# Designing a minibinder for the sheet face of YbeY

An aspartate sits on the exposed β-sheet of the bacterial endoribonuclease YbeY, putting a negative charge among an arginine, a tyrosine and other bulky side chains. A proline and a leucine form a loop on one side of this patch, and a helix borders the other. Here a 77-residue minibinder is varied against that surface. All the structures are models, and every verdict on binding is a prediction drawn from the modeled interface, with nothing measured.

Target sequence: MKAGEPGLALAVQYAVAEPRLPRWRLRRWAGYALAGAAADGLIDFQAAELNVRLVGQAEGRRLNADFRGRDYATNVLTFEYGVDPLGTARGDIVICAPVLAREAREQKKSFVDHATHLTIHGVLHALGYDHIKVREAKRMEALETRILARMGIADPYLLAD

Starting binder: MLNEFEFSEELKEFFEKLRKRNPEMAKAVLDMIEKRSDNMALIAYAGGNTVTITFRFKEENGKLRLTSEIEVKPKEQ

In silico complex, binder last:
């Protein structure tokens, strides 16, 4: 590990099988997101401990109802726990694989490209990035676009609307 | 929730010592443990699972390091 690169400890649980999202791919994507966030500098951290759980439609629906009060499965739920005094950020990320697959079909994206974006989005939220206020949303989206460009993935925010 | 969070006697002694030496660190760590444990309990419940979170503390070259590992398993019937 080179000096200055963020450390990463990643746990992955598969409540559903999703062969397109093996642990090595999720780890790679999280690494890109951490490197991008470290370069951006908004969040002062040295390492991240992240947990990713892939769930199906029914579990995703229950979780979204329990945590957000909405009776449908959403694509990603994130929980951030801050950065401890030694610089370790911690977060939990729940990804509903069937929702990602449906969204990719609807948006005419490859599943892998769509999952890359949403995984990075979830990691940035777990670090403390916010998407509620306009200025914060634009900063987070610009960072996501830069991270994705390094992986050869098109800007997900270039939509006609 | 599904389970109350309990500390081992060794961990309780460690936190008492940490609180005296570095109260800001102790508070930050306990707050994180409580919040994450609450969230993980709800996640485990939604899937019919149990969750174990293991916290390890190491002192190396005068620095305190905290690591955690999460294990989620289906509940036994």
């Amino acid at each position: 590990m080179k000096a200055g690169e963020p450390g990463l400890a990643l746990a992955v649980q598969y409540a559903v099988a999703e062969p397109r999202l093996p642990r090595w791919r999720l780890r790679r994507w999280a690494g890109y997101a951490l490197a991008g966030a470290a370069a951006d500098g908004l969040i002062d951290f040295q390492a991240a401990e992240l947990n990713v759980r892939l769930v199906g439609q029914a579990e995703g629906r229950r979780l979204n109802a329990d945590f957000r009060g909405r009776d449908y499965a959403t694509n990603v739920l994130t929980f951030e726990y801050g950065v401890d005094p030694l610089g370790t950020a911690r977060g939990d990320i729940v990804i509903c694989a069937p929702v990602l697959a449906r969204e990719a079909r609807e948006q005419k994206k490859s599943f892998v490209d769509h999952a890359t974006h949403l995984t990075i989005h979830g990691v940035l939220h777990a670090l403390g990035y916010d998407h509620i206020k306009v200025r914060e949303a634009k900063r987070m989206e610009a960072l996501e676009t830069r991270i994705l460009a390094r992986m050869g993935i098109a800007d997900p925010y270039l939509l006609a609307d | 929730m599904l389970n109350e969070f309990e500390f081992s006697e060794e961990l309780k002694e460690f936190f008492e010592k940490l609180r005296k030496r570095n109260p800001e660190m102790a508070k930050a760590v306990l707050d994180m443990i409580e919040k994450r444990s609450d969230n993980m309990a709800l996640i485990a419940y939604a899937g019919g699972n149990t969750v174990t979170i293991t916290f390890r503390f190491k002192e190396e070259n005068g620095k305190l390091r905290l690591t955690s590992e999460i294990e989620v398993k289906p509940k036994e019937q």

The binder's second helix lies across the site, from the target's Pro85 and Leu86, past Tyr81 and Asp92, to Leu63 and Phe67. Its second strand runs by the target's Arg90, Glu49, Asn51 and Gln13. Each mutant is compared with the parent, meaning the best design up to that point.

## The second strand and the middle of the helix

The binder replacement Leu66→Lys is predicted to bind far more weakly. In the parent, Leu66 makes a backbone hydrogen bond to the target's Arg90, while the mutant yields no reliable complex to inspect. Lysine could make the same backbone bond, so the side chain is the likely problem. It would bring a positive charge close to Arg90 and take away a hydrophobic group that may help hold the strand in place.

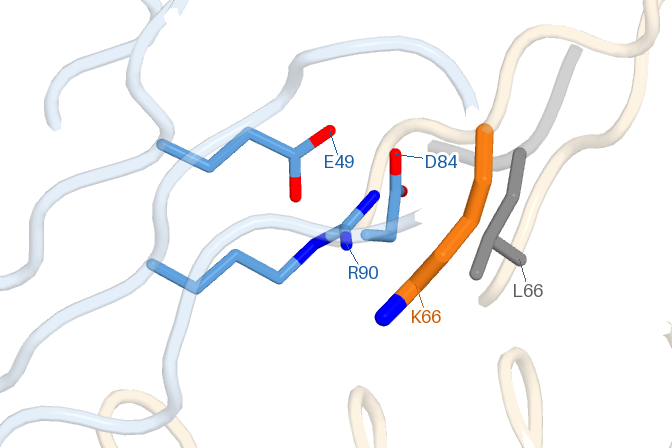
Leu66→Lys is overlaid on the parent's pose near Glu49, Asp84 and Arg90, with the old side chain gray, the new one orange and target residues blue. Throughout, dashed lines are the polar contacts of just the one model drawn; the description keeps to bonds found in a majority of the models.

With Leu66→Phe, the calculation shows essentially no change. The backbone bond to the target's Arg90 survives, and the ring now also rests against that arginine. Taken with the lysine result, this suggests that the position accepts nonpolar side chains of different sizes, though the extra packing brings no evident gain. Leu66 stays.

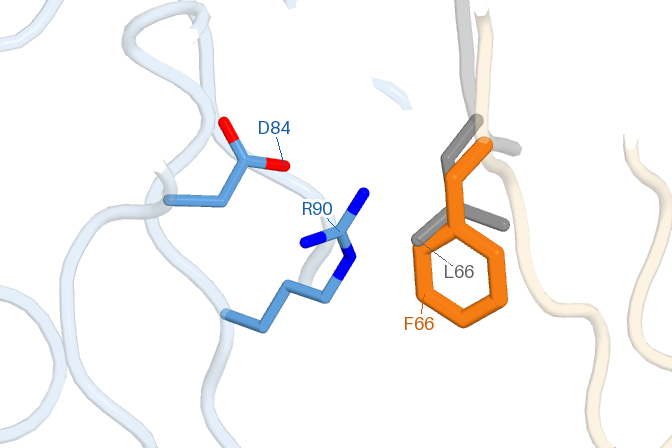
Leu66→Phe is shown with the target's Asp84 and Arg90.

Arg36→Thr, in the binder's second helix, is strongly disfavored by the calculation. The parent's Arg36 forms a salt bridge with the target's Asp92, hydrogen-bonds to the backbone of Gly91 and packs against Tyr81, all despite the like charge of Arg90 nearby. The mutant has no dependable docked model. Threonine is short and neutral, so it presumably can neither reach these partners nor balance the aspartate's charge.

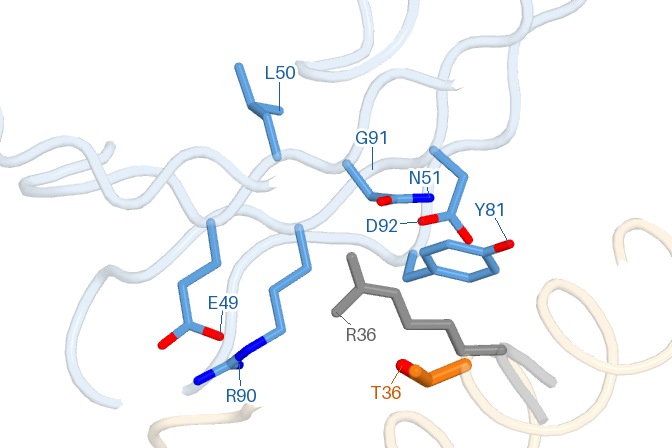
Arg36→Thr is laid onto the parent's pose among the target's Glu49, Asn51, Tyr81, Arg90, Gly91 and Asp92.

Back on the strand, Thr67→Leu is predicted to bind much more weakly, and its placement on the target becomes uncertain. The binder's Thr67 only grazes the target's Glu49, so lost contacts do not explain a drop this large. Leucine is bulkier, lacks the hydroxyl and is less inclined to form strands, and any of these could disturb a segment that hydrogen-bonds to the target on both sides of this position.

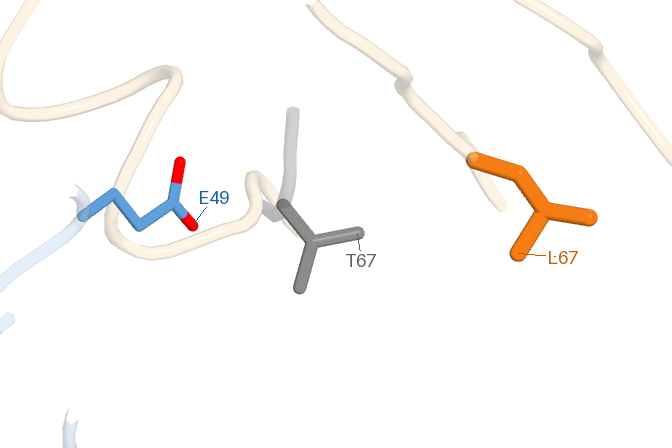
Thr67→Leu is superimposed on the parent's pose beside the target's Glu49.

## The Pro85–Leu86 loop

Met25→Ile leaves predicted binding about where it was. The binder's Met25 lies against both Pro85 and Leu86 of the target, whereas the shorter isoleucine reaches only Pro85. Elsewhere, the binder's Met40 comes into contact with the target's Asp92. Either hydrophobic residue seems adequate at this end of the helix, and the parent keeps its methionine.

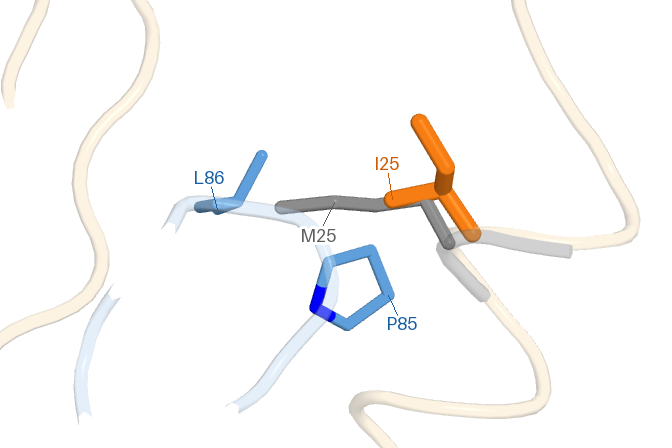
Met25→Ile is shown next to the target's Pro85 and Leu86.

One turn along the helix, Val29→Ile is predicted to bind far more tightly. Valine makes no consistent contact with the target, but isoleucine, one carbon longer, reaches Pro85. The binder's Leu64 also settles against the target's Leu86, and Met40 against Asp92.

A proline ring and a leucine offer a nonpolar surface, and the added carbon plausibly fills a gap against it without changing the side chain's branched character. The Met40 contact is a less convincing explanation, since it also appears with Met25→Ile to no benefit. This mutant becomes the parent.

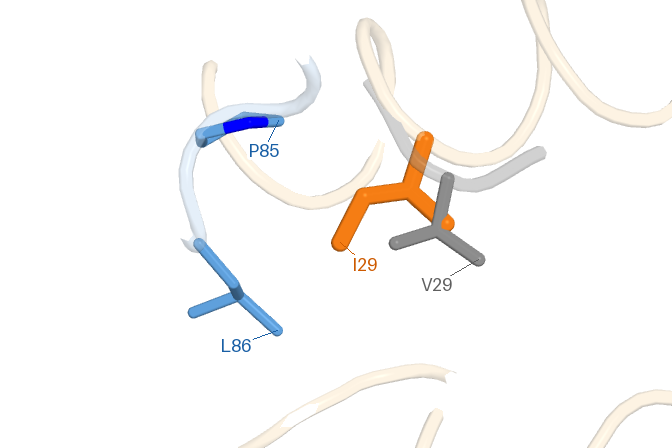
Val29→Ile is shown with Pro85 and Leu86 of the target loop.

## The rim and the area around Asp92

The double mutant Leu42→Lys/Val72→Leu is favored by the calculation. At binder position 42, lysine packs on the target's Phe67 just as leucine does, which is reasonable for a side chain with a long hydrocarbon stem and a charged tip that can face water. At position 72, the contact shifts from the target's Gln13 to Arg53. The binder's Arg36 also gains a salt bridge to the target's Glu49.

Neither replacement is tested alone, so the improvement cannot be assigned to one of them. Both go into the new parent.

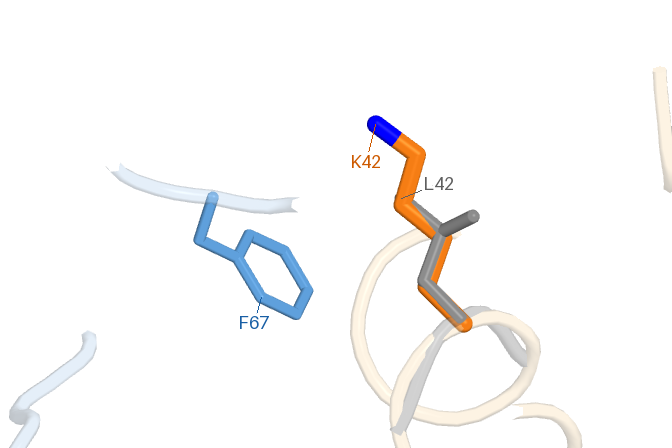
Leu42→Lys is shown against the target's Phe67.

Arg36→Phe is predicted to weaken binding sharply. In this parent, the binder's arginine pairs with both Glu49 and Asp92 of the target and packs against Tyr81 and Arg90. With phenylalanine, no credible binding mode emerges. A ring supplies bulk and removes the repulsion from Arg90, but it has nothing to offer the carboxylates. Since small, polar threonine is also strongly disfavored, the position probably needs arginine's combination of reach, charge and hydrogen-bond donors.

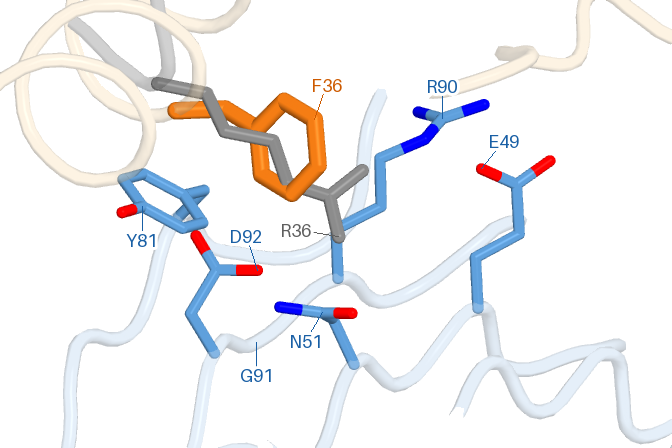
Arg36→Phe is placed on the parent's pose with the target's Glu49, Asn51, Tyr81, Arg90, Gly91 and Asp92.

The calculation heavily disfavors Met40→Lys. The binder's Met40 packs against the target's Asp92, so a lysine might look like a ready salt-bridge partner, yet the mutant cannot be placed on the target with confidence. One possible reason is that Arg36, a helical turn away, already pairs with that aspartate. Another positive charge would crowd it and might be costly to bury, whereas methionine fills the space without charge. Met40 is retained.

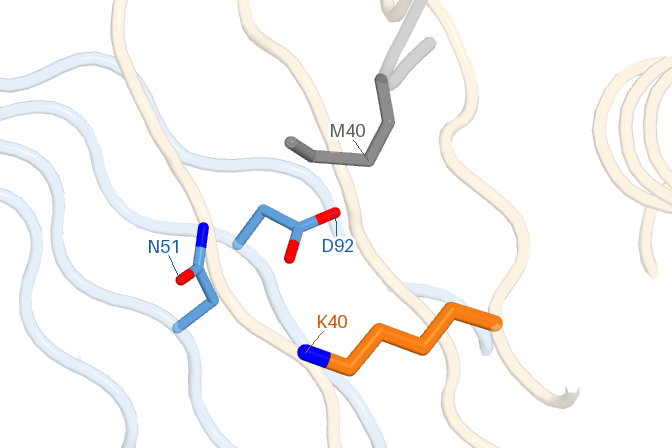
Met40→Lys is overlaid on the parent's pose near the target's Asn51 and Asp92.

## Contacts with Leu86 and the aromatic patch

Phe57→Leu/Arg65→Trp is predicted to bind about as well as the parent. The binder's Phe57 touches the target's Leu86, and the smaller leucine loses that contact. Arg65 hydrogen-bonds to the target's Thr88, while tryptophan instead lies against Gln46 and Ala47.

The changes extend to other binder residues. Lys63 gains a hydrogen bond to the backbone of the target's Leu86, Met25 and Leu64 lose their packing on that leucine, and Lys35 loses a hydrogen bond to the backbone of the target's Glu80. Gains and losses may be canceling, but the pair does not reveal what either replacement does alone. Neither is kept.

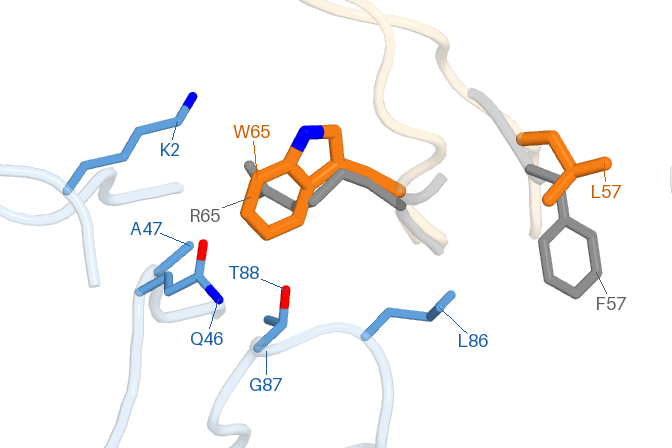
Phe57→Leu/Arg65→Trp is shown with the target's Lys2, Gln46, Ala47, Leu86, Gly87 and Thr88.

For Asn39→Ile, the prediction is effectively unchanged. The binder's Asn39 packs against the target's Phe67 and Tyr81 and hydrogen-bonds to the tyrosine. Isoleucine gives up the hydrogen bond, keeps the packing and also reaches Phe79. This looks like an even trade of a polar interaction for nonpolar surface, which an aromatic patch containing a tyrosine can accommodate. The parent keeps Asn39.

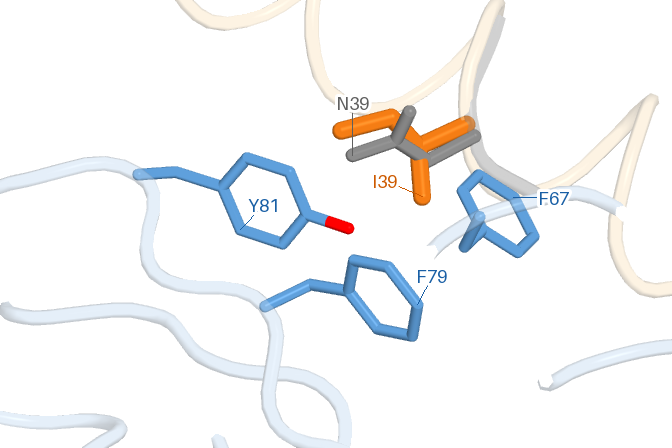
Asn39→Ile is shown among the target's Phe67, Phe79 and Tyr81.

## The first helix, with returns to the binding face

Leu11→Asp, in the binder's first helix, is predicted to bind more tightly. Neither side chain has a lasting contact with the target, and the only interface change is that the binder's Leu72 now touches the target's Gln13. The contacts do not really explain the gain. An indirect effect on the binder's shape or overall charge is possible, but that is conjecture. Asp11 is carried into the new parent.

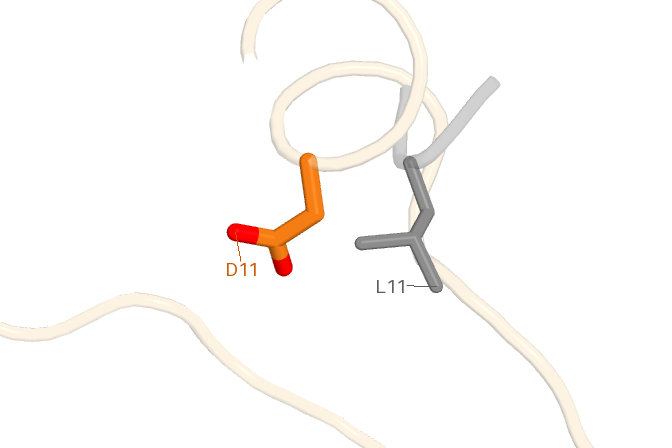
Leu11→Asp is shown with no target residue close enough to draw.

On this background, Asn39→Ile again makes no appreciable difference to predicted binding. The exchange is the same as before, with the hydrogen bond to the target's Tyr81 lost and contact with Phe79 added to that with Phe67 and Tyr81. The repeat supports the reading that the two residues are comparable ways to cover this patch. Asparagine stays.

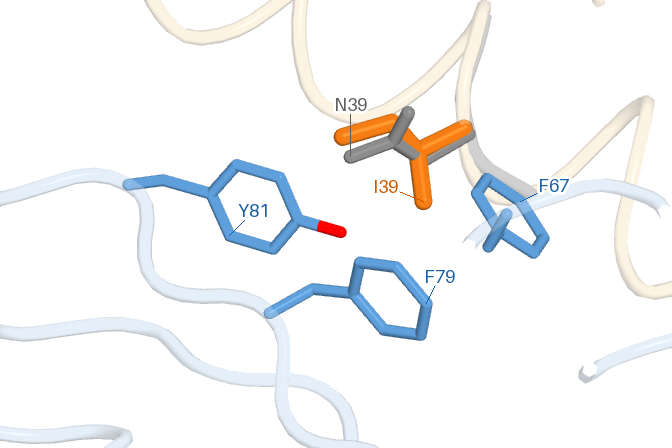
Asn39→Ile is shown in the Asp11 background with the target's Phe67, Phe79 and Tyr81.

The calculation neither favors nor disfavors Lys17→Glu/Thr67→Ser. Binder position 17 stays clear of the target with either charge. At position 67, serine brushes the target's Glu49 and Arg90 as lightly as threonine does. With so little altered at the interface, a neutral result is unsurprising, and the parent stands.

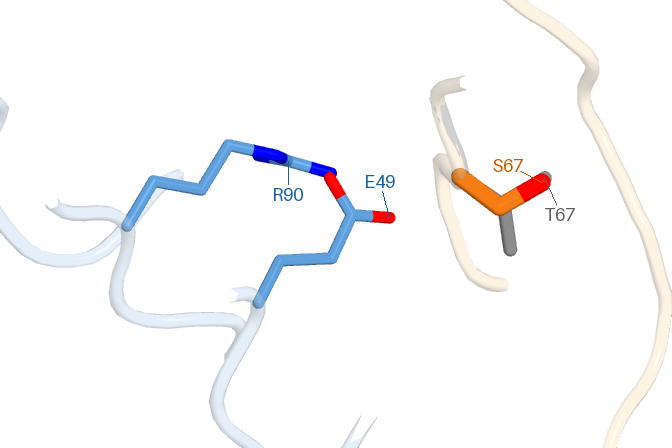
Thr67→Ser, from the mutant that also carries Lys17→Glu, is shown near the target's Glu49 and Arg90.

Thr67→Ser by itself also comes out level with the parent in predicted binding. The glancing contacts with the target's Glu49 and Arg90 remain, so threonine's methyl group appears dispensable. Serine also lacks threonine's strand-favoring branch, which suggests that the earlier trouble with leucine has more to do with bulk or the missing hydroxyl. Thr67 is left in place.

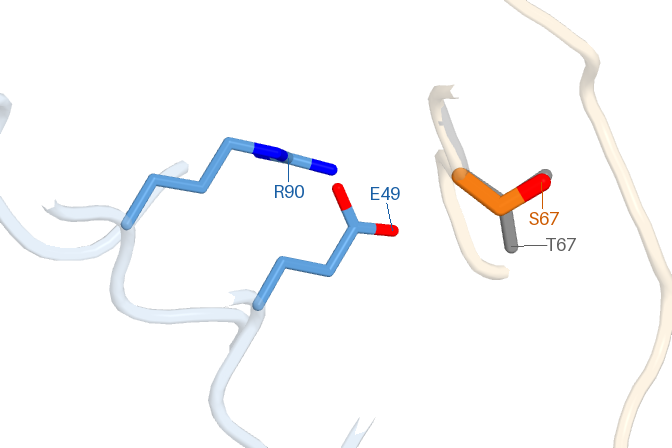
Thr67→Ser alone is shown with the target's Glu49 and Arg90.

Asn3→Lys/Thr67→Ser produces no real shift in the calculation. Residue 3 lies in a loop at the binder's N-terminus and engages the target as neither asparagine nor lysine, while Ser67 again just skims the target's Glu49 and Arg90. Since the serine is neutral alone, the added charge seems to matter little. Neither replacement is adopted.

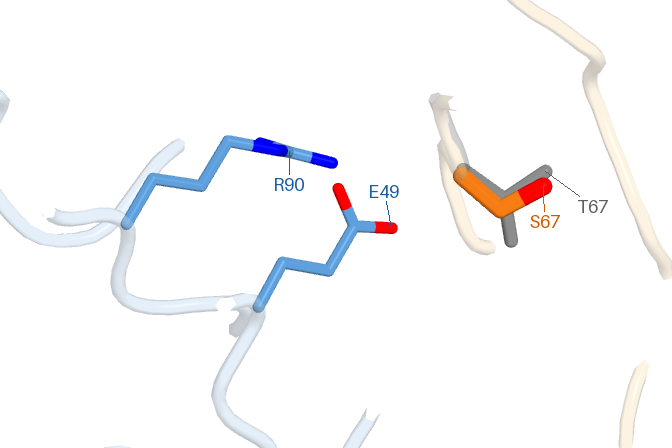
Thr67→Ser, from the mutant that also carries Asn3→Lys, is shown beside the target's Glu49 and Arg90.

Phe14→Val is predicted to bind much like the parent. This position in the binder's first helix has no regular contact with the target before or after. Elsewhere, the binder's Arg65 gains a hydrogen bond to the target's Gln46, and Met25 loses contact with Leu86. The smaller side chain may let the binder adjust a little, with no net advantage, so Phe14 remains.

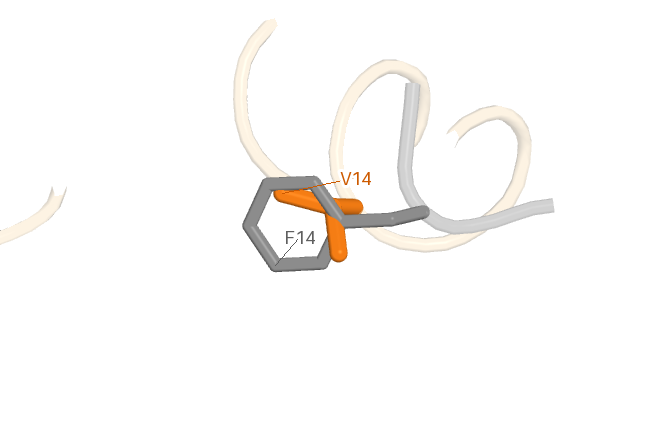
Phe14→Val is shown with no target residue near enough to appear.

## The assembled interface

The best design overall is the starting binder with Leu11→Asp/Val29→Ile/Leu42→Lys/Val72→Leu. It is predicted to bind far more tightly than the start, and its interface is modeled with confidence.

Final binder: MLNEFEFSEEDKEFFEKLRKRNPEMAKAILDMIEKRSDNMAKIAYAGGNTVTITFRFKEENGKLRLTSEIELKPKEQ

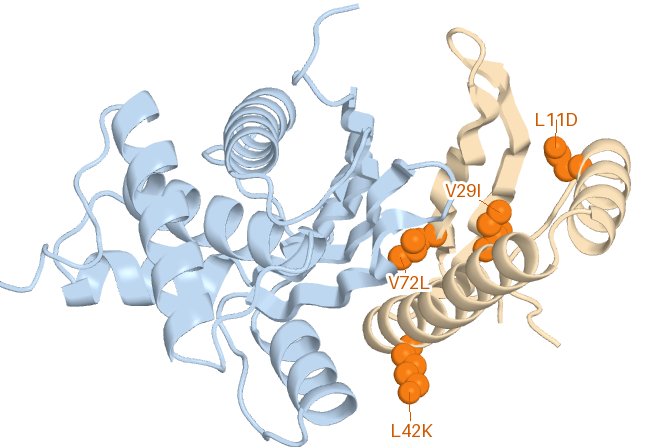
The final complex is shown with the target pale blue, the binder pale orange and the side chains that differ from the start as orange spheres.

At the center of the site, the predictions favor an arginine at binder position 36, paired with the target's Asp92 and packed against Tyr81, with an uncharged methionine beside it at 40. At the target's Pro85–Leu86 loop they favor close hydrophobic packing. Isoleucine at binder position 29 gives the largest predicted gain and ends up touching both loop residues, in the company of Met25, Ala28, Phe57 and Leu64.

Toward the target's Leu63, Phe67 and Phe79, the binder presents Ile43, flanked by positions with more latitude. Asparagine or isoleucine serves at 39, and lysine is accommodated at 42. The binder's strand hydrogen-bonds to the target's Arg90 through the backbone of residue 66 and to Glu49 through Ser68. Here the predictions favor a nonpolar leucine or phenylalanine at 66 and a small hydroxyl-bearing threonine or serine at 67.

The replacements to avoid, by these calculations, are threonine or phenylalanine at binder position 36, lysine at 40 or 66, and leucine at 67. Although the site contains several acidic residues, the predictions favor keeping the well-placed arginine and its uncharged neighbors over adding more positive charge around it.